# An antibody Fv against UBX domain-containing protein 4

The starting design was an antibody Fv that sat across the strands and loops of its target, UBX domain-containing protein 4.

Target sequence: MGHHHHHHMSTVARIQFRLPDGSSFTNQFPSDAPLEEARQFAAQTVGNTYGNFSLATMFPRREFTKEDYKKKLLDLELAPSASVVLLPAG

Starting design: VH: QVQLVESGGGVVQPGRSLRLSCAASGFTFSDYIMHWVRQAPGKGLEWVALISPDGSEKYYADSVKGRFTISRDNSKNTVYLQVNTLRAEDTALYYCARMDKGEDDPNVYWLDYWGQGTLVTVSS VL: QSVLTQPPSVSAAPGQMVTISCSGSSSNIGLSGGSWYQHLPGTAPKLLIYDNTKRASGIPDRFSGSKSGTSVTLGITGLQTGDEADYYCGTLDAYKMPWVFGGGTKLTVL

Modelled complex:
């Protein structure tokens, strides 16, 4: 009988993506995945509808930077679940 | 029953300061973002400031940035607005409001409860 | 120059209906929808409609809301003299201030 009992933060991040038209979609990612993986999923899902876009949270008010996209979802406080918005550049 | 009661308004000269208070009851105050909103005579509602539930984040309208400071004391269920370097255009009825959010979408928000307001008159 | 644009006034007779528009952008109404507030002189503002279409507790069903694209609309049917008030839309804005109101609409019941 081994010690297989783990009690820590979730290993997945459930991310809801809200779009400028008010619609949304959701996906799960490994909590240690980089934010860029979530952004690439959103880009594939919306295609070219919004052109170049960034991800943000509203509270706290934070638009994620190029440096943030390399960070783990867990380290950005986006696990076990979060909601983000897509912000078109222009 | 949710109640918000503002106080601390008064008549003051330009350049002076006041501290407005909003006492909250009937809900778990520390769970909610709180706002200050004002209405100058003959004008519409103007958003002034908000503060996060734990007080770690504060945001201000450009018209008051650098002069006003929002704060909260969760042990007293009270939100404050320190209004410094008052100008004639700061004359207004100042409301406290609670912000709620969507259960399934935390990016959807509204101001569900409001106080009766406290009047600040800036006159020489 | 309000971020959210409302007509400055509307009027109608008792028993009739009005609509009040609120035009925003993709960074506010599009993304976050809108909410509506009634402000009767001498009283606190009151939430009427939240999340575009949902009535706040105690609000009669003659008040309604809708969203189309980057605009929301408040509808009031069966107008009463007690409905004479200022009406504001409000929402988050992703780029500008965290909260914005429309300029307000004065409803006169004639």

Nothing was measured at the bench; all structures and binding effects were computed. Numbering is sequential along each chain. Antibody residues are marked heavy or light, and unmarked residues are the target's.

At the centre, target Phe59 lay against heavy Ile33, Leu50, Met99 and Tyr109, and light Leu92 and Pro98. The third heavy-chain loop, CDR-H3, reached target Arg18 and Ser83, while the light chain's CDR-L1 met Pro20 and its CDR-L3 met Met58 and Leu87.

## Heavy Pro106Asp + heavy Asn107Asp + light Pro98Leu

We begin with three mutations. Heavy Pro106 had rested on Ser83, heavy Asn107 had hydrogen-bonded to it and touched Val85, and light Pro98 had contacted Phe59 and Arg61.

The variant scored above the start and became the current lead. Heavy Asp107 lay against Met58 and Ser83, heavy Asp106 only grazed the target, and light Leu98 made no lasting contact. Heavy Asp105 lost its salt bridge to Arg18. No single mutation could be credited.

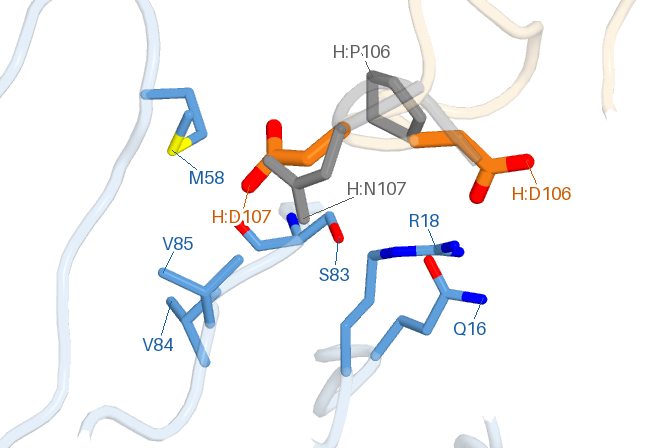
Heavy Pro106Asp + Asn107Asp near target Gln16, Met58 and Ser83, with old side chains gray, new ones orange and target residues blue. Throughout, dashed lines are the polar contacts of just the one model drawn; the description keeps to bonds found in a majority of the models.

## Heavy Leu50Tyr

In CDR-H2, heavy Leu50 touched Phe59. A tyrosine here was predicted to diminish binding. It still reached Phe59, but heavy Glu57 lost Pro60, perhaps because the larger ring crowded the site.

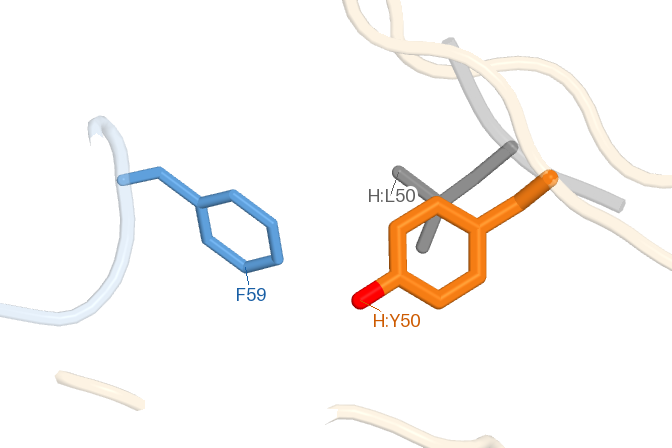
Heavy Leu50Tyr beside target Phe59.

## Heavy Tyr59Thr + light Ser26Asp + light Leu31Ile

Heavy Tyr59 had grazed Arg61, light Ser26 had touched Pro20, and light Leu31 had nestled among Arg18, Leu19, Pro20 and Val85.

Replacing all three scored far below the current lead. Heavy Thr59 had no stable partner, light Asp26 scarcely reached Pro20, and light Ile31 lacked the Leu19 and Val85 contacts. A loosened CDR-L1 was a plausible cause.

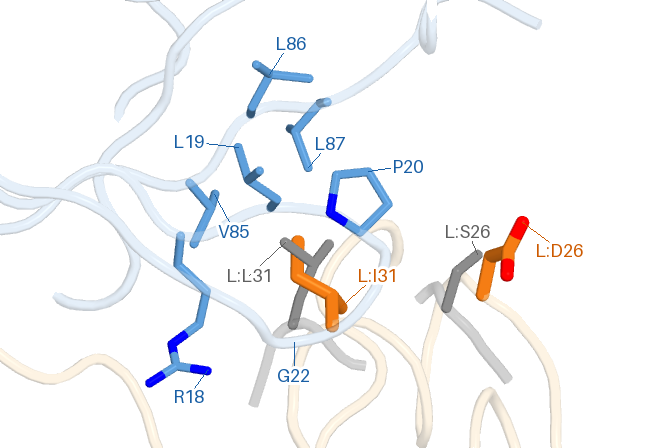
Light Leu31Ile + Ser26Asp near target Leu19, Pro20 and Val85.

## Heavy Asp106Phe

Heavy Asp106, which only brushed Gln16 and Ser83, became phenylalanine. This outperformed the current lead in silico and replaced it. The ring settled on Gln16, probably covering the strand better than a short, charged side chain could.

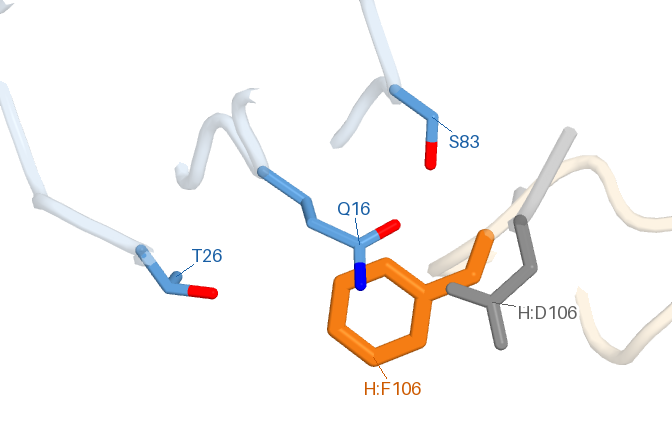
Heavy Asp106Phe with target Gln16, Thr26 and Ser83.

## Heavy Asp100Leu + heavy Phe106Gly + light Tyr95Arg

Heavy Asp100 had no regular partner, heavy Phe106 covered Gln16, and light Tyr95 touched Leu87 and bonded to the Pro88 backbone.

The combination was predicted to be tolerated, and the current lead stayed. Heavy Leu100 remained unengaged, heavy Gly106 made a backbone hydrogen bond to Gln16, and light Arg95 bonded to Arg61 and Pro88. Gains and losses may have cancelled.

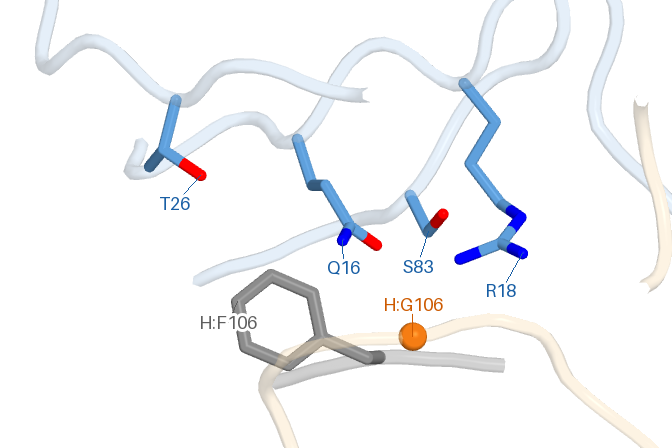
Heavy Phe106Gly near target Gln16 and Arg18.

## Heavy Asp107Asn

Heavy Asp107, whose backbone hydrogen-bonded to Ser83, reverted to asparagine. The variant underperformed in silico. Asparagine touched Met58, Ser83 and Val85 but lacked that bond. The bond, or a negative charge near Arg18, may have mattered more than the added packing.

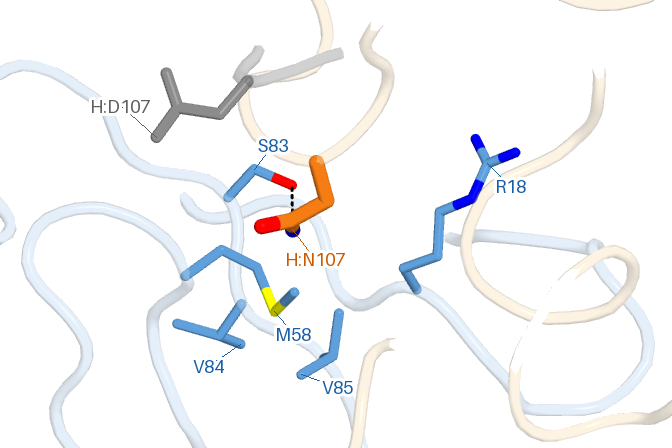
Heavy Asp107Asn among target Arg18, Met58, Ser83 and Val85.

## Heavy Asp105Gln + light Ala94Ile + light Tyr95Arg

Heavy Asp105 had formed a salt bridge with Arg14 and a hydrogen bond with Ser81. Light Ala94 had contacted Met58 and Arg61, and light Tyr95 had met Leu87 and Pro88.

Together the mutations were predicted to be damaging. Both light-chain positions kept their partners, whereas neutral heavy Gln105 lost the salt bridge, making it a reasonable suspect.

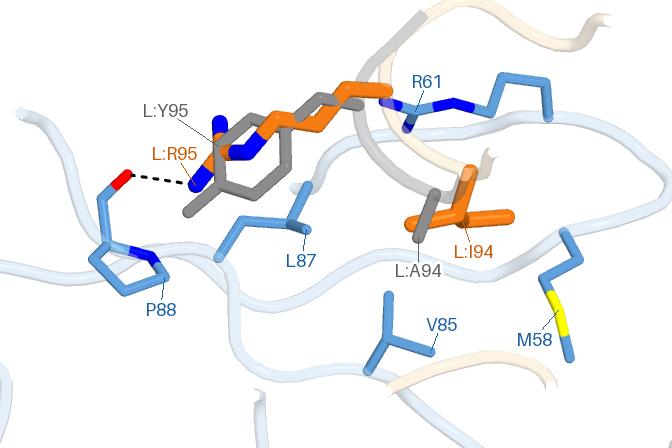
Light Ala94Ile + Tyr95Arg near target Met58, Arg61, Leu87 and Pro88.

## Light Leu31Tyr

Light Leu31 lay against Leu19, Pro20 and Val85, its backbone bonded to Arg18. With tyrosine there, the design scored far below the current lead.

The ring kept the packing partners and bonded to the Leu86 backbone, but the Arg18 bond vanished, as did CDR-H3 contacts with Met58, Ser81 and Ser83. Its bulk may have shifted the whole Fv.

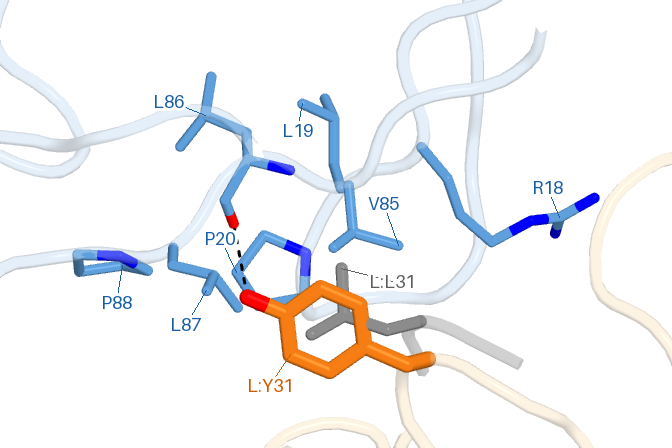
Light Leu31Tyr among target Leu19, Pro20, Val85 and Leu86.

## Heavy Asp107Glu + heavy Tyr109Leu + light Gly30His

Heavy Asp107 had bonded to Ser83, heavy Tyr109 had covered Met58 and Phe59, and light Gly30 had skimmed the Pro20 loop.

This set was predicted to diminish binding sharply. No reliable binding arrangement emerged, so contacts could not explain the drop.

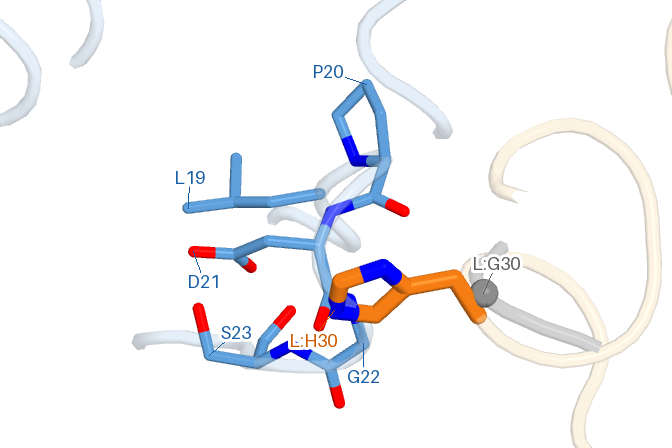
Light Gly30His, overlaid on the earlier design's pose, near target Leu19, Pro20 and Gly22.

## Light Leu31Ile

Next, light Leu31 alone, still against Leu19, Pro20 and Val85, became its isomer. The variant scored below the current lead. Isoleucine held Pro20 and Val85 but lost Leu19, and its backbone bond moved from Arg18 to Pro20. Branching nearer the backbone probably fitted less well.

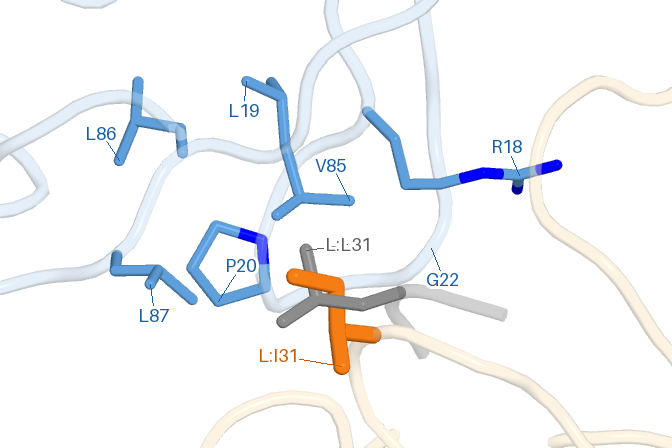
Light Leu31Ile near target Arg18, Leu19, Pro20 and Val85.

## Light Tyr95Arg

Light Tyr95, resting on Leu87 and bonded to the Pro88 backbone, was now mutated by itself. Arginine was predicted to boost binding, and this variant became the current lead.

It preserved both contacts and added packing against Pro88, plausibly because arginine combines a long aliphatic stem with a hydrogen-bonding tip. Its companions in earlier variants had apparently masked the benefit.

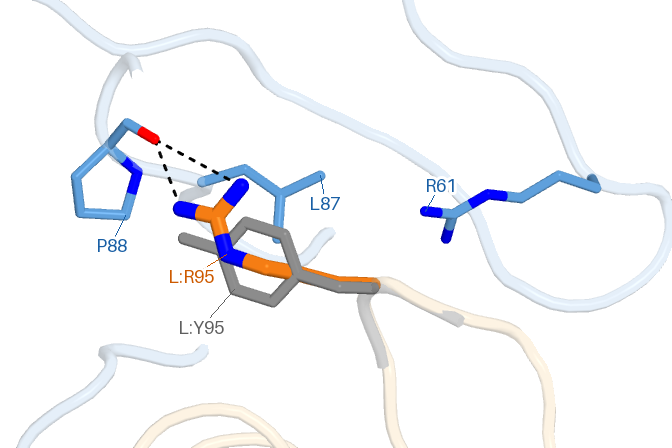
Light Tyr95Arg with target Arg61, Leu87 and Pro88.

## Light Ser32Thr + light Asp93Leu + light Met97His

Light Ser32 had grazed Arg18, light Asp93 had brushed Met58, and light Met97 had pressed against Met58, Phe59 and Arg61.

The variant underperformed badly in silico, and its placement on the target was uncertain. Putting polar histidine into the Phe59 cluster might have been responsible, but that mutation was not isolated.

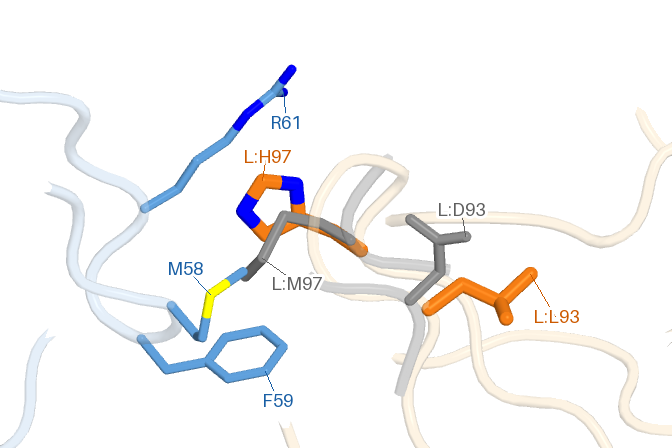
Light Met97His + Asp93Leu with target Met58, Phe59 and Arg61.

## Light Ser32Ala

Light Ser32, at the fringe of Arg18, lost its hydroxyl. The variant scored about level with the current lead and was not kept. Alanine made the same faint contact, suggesting that the hydroxyl contributed little.

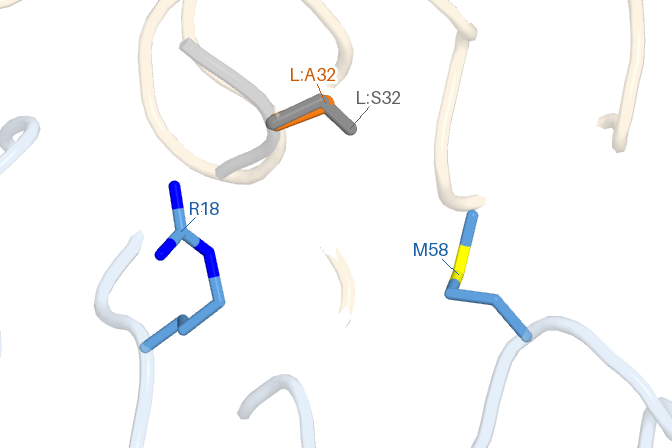
Light Ser32Ala near target Arg18 and Met58.

## Heavy Ile33Val

In CDR-H1, heavy Ile33 touched Phe59. Shortening it to valine was predicted to be tolerated, leaving the current lead in place. Valine still reached Phe59, so the extra carbon seemed dispensable.

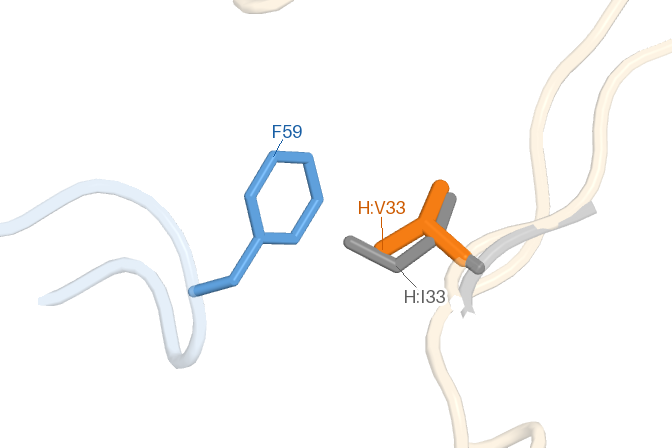
Heavy Ile33Val beside target Phe59.

## Heavy Phe106Asp + light Ser32Phe + light Ala94Val

By now heavy Phe106 covered Arg14, Gln16 and Ala82. Light Ser32 skimmed Arg18, and light Ala94 lay against Met58 and Val85.

The three mutations scored below the current lead. Heavy Asp106 formed a salt bridge with Arg18, light Phe32 reached Arg18, Met58 and Val85, and light Val94 traded Val85 for Leu87. These gains may not have repaid the loss of the heavy-chain ring.

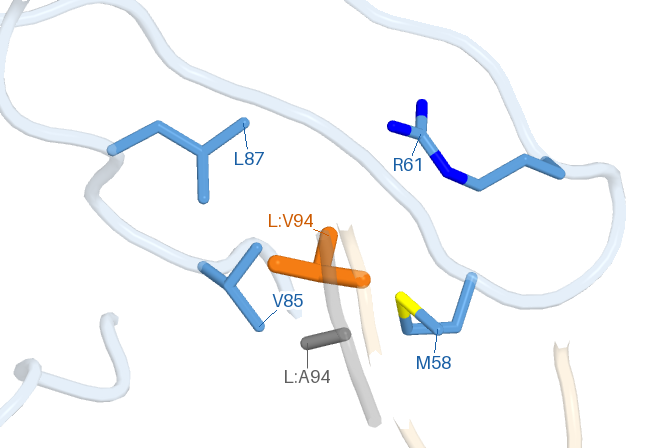
Light Ala94Val among target Met58, Arg61, Val85 and Leu87.

## Light Ser26Thr

Light Ser26, which touched Pro20, became threonine. Predicted binding was essentially unchanged, and serine stayed. Threonine also touched Pro20, its methyl group apparently adding little.

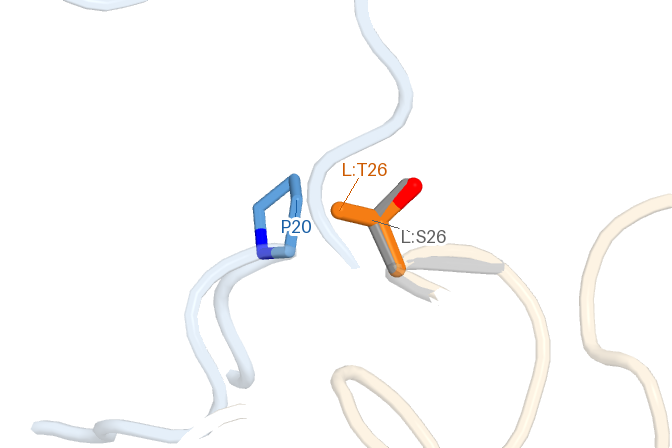
Light Ser26Thr beside target Pro20.

## Light Leu31Ile, with light Arg95 present

Light Leu31 again gave up its place against Leu19, Pro20 and Val85 to isoleucine. The mutation was predicted to be damaging. Despite a backbone bond to Arg18, Leu19 was lost once more, supporting the inference that leucine's shape mattered.

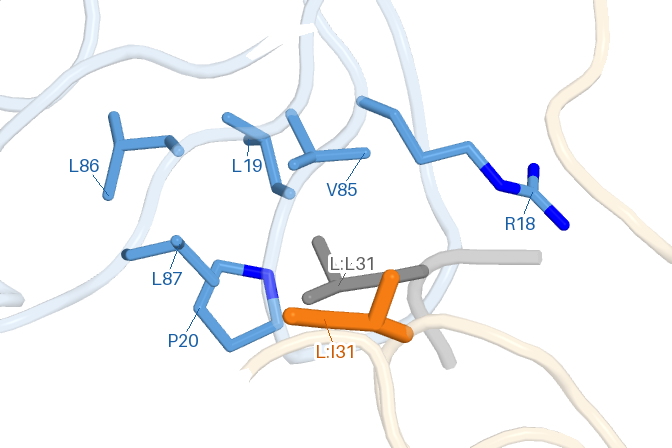
Light Leu31Ile with target Arg18, Leu19, Pro20 and Val85.

## Heavy Pro106Phe + heavy Asn107Asp + light Tyr95Arg + light Pro98Leu

The best design carried these four mutations and scored far above the start, with a confidently predicted interface.

Final design: VH: QVQLVESGGGVVQPGRSLRLSCAASGFTFSDYIMHWVRQAPGKGLEWVALISPDGSEKYYADSVKGRFTISRDNSKNTVYLQVNTLRAEDTALYYCARMDKGEDDFDVYWLDYWGQGTLVTVSS VL: QSVLTQPPSVSAAPGQMVTISCSGSSSNIGLSGGSWYQHLPGTAPKLLIYDNTKRASGIPDRFSGSKSGTSVTLGITGLQTGDEADYYCGTLDARKMLWVFGGGTKLTVL

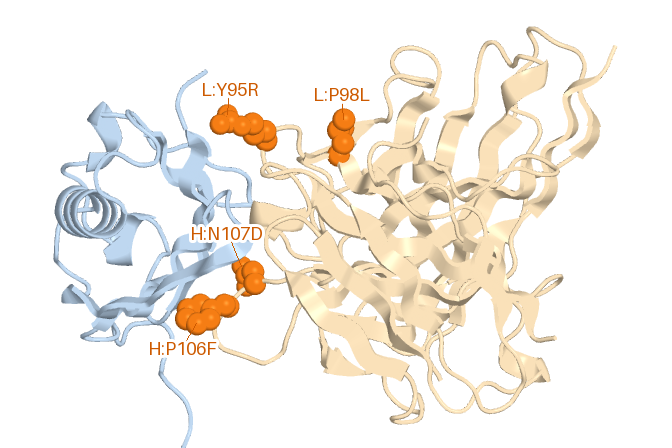
The final complex, with the target pale blue, the binder pale orange and the side chains that differ from the start as orange spheres.

So what did this target want? The predictions favored a hydrophobic cradle for Met58 and Phe59, built from heavy Ile33 (or valine), Leu50, Met99 and Tyr109, and light Leu92 and Met97. Along the strands, they favored an aromatic ring between two acids: heavy Asp105 paired with Arg14, heavy Phe106 over Gln16, and heavy Asp107 at Ser83. They also preferred light Leu31 against Leu19, Pro20 and Val85, and light Arg95 along Leu87 and Pro88.

Small substitutions at light Ser26 and Ser32 were tolerated. The changes to avoid, by these predictions, were tyrosine at heavy 50, asparagine at heavy 107, and isoleucine or especially tyrosine at light 31.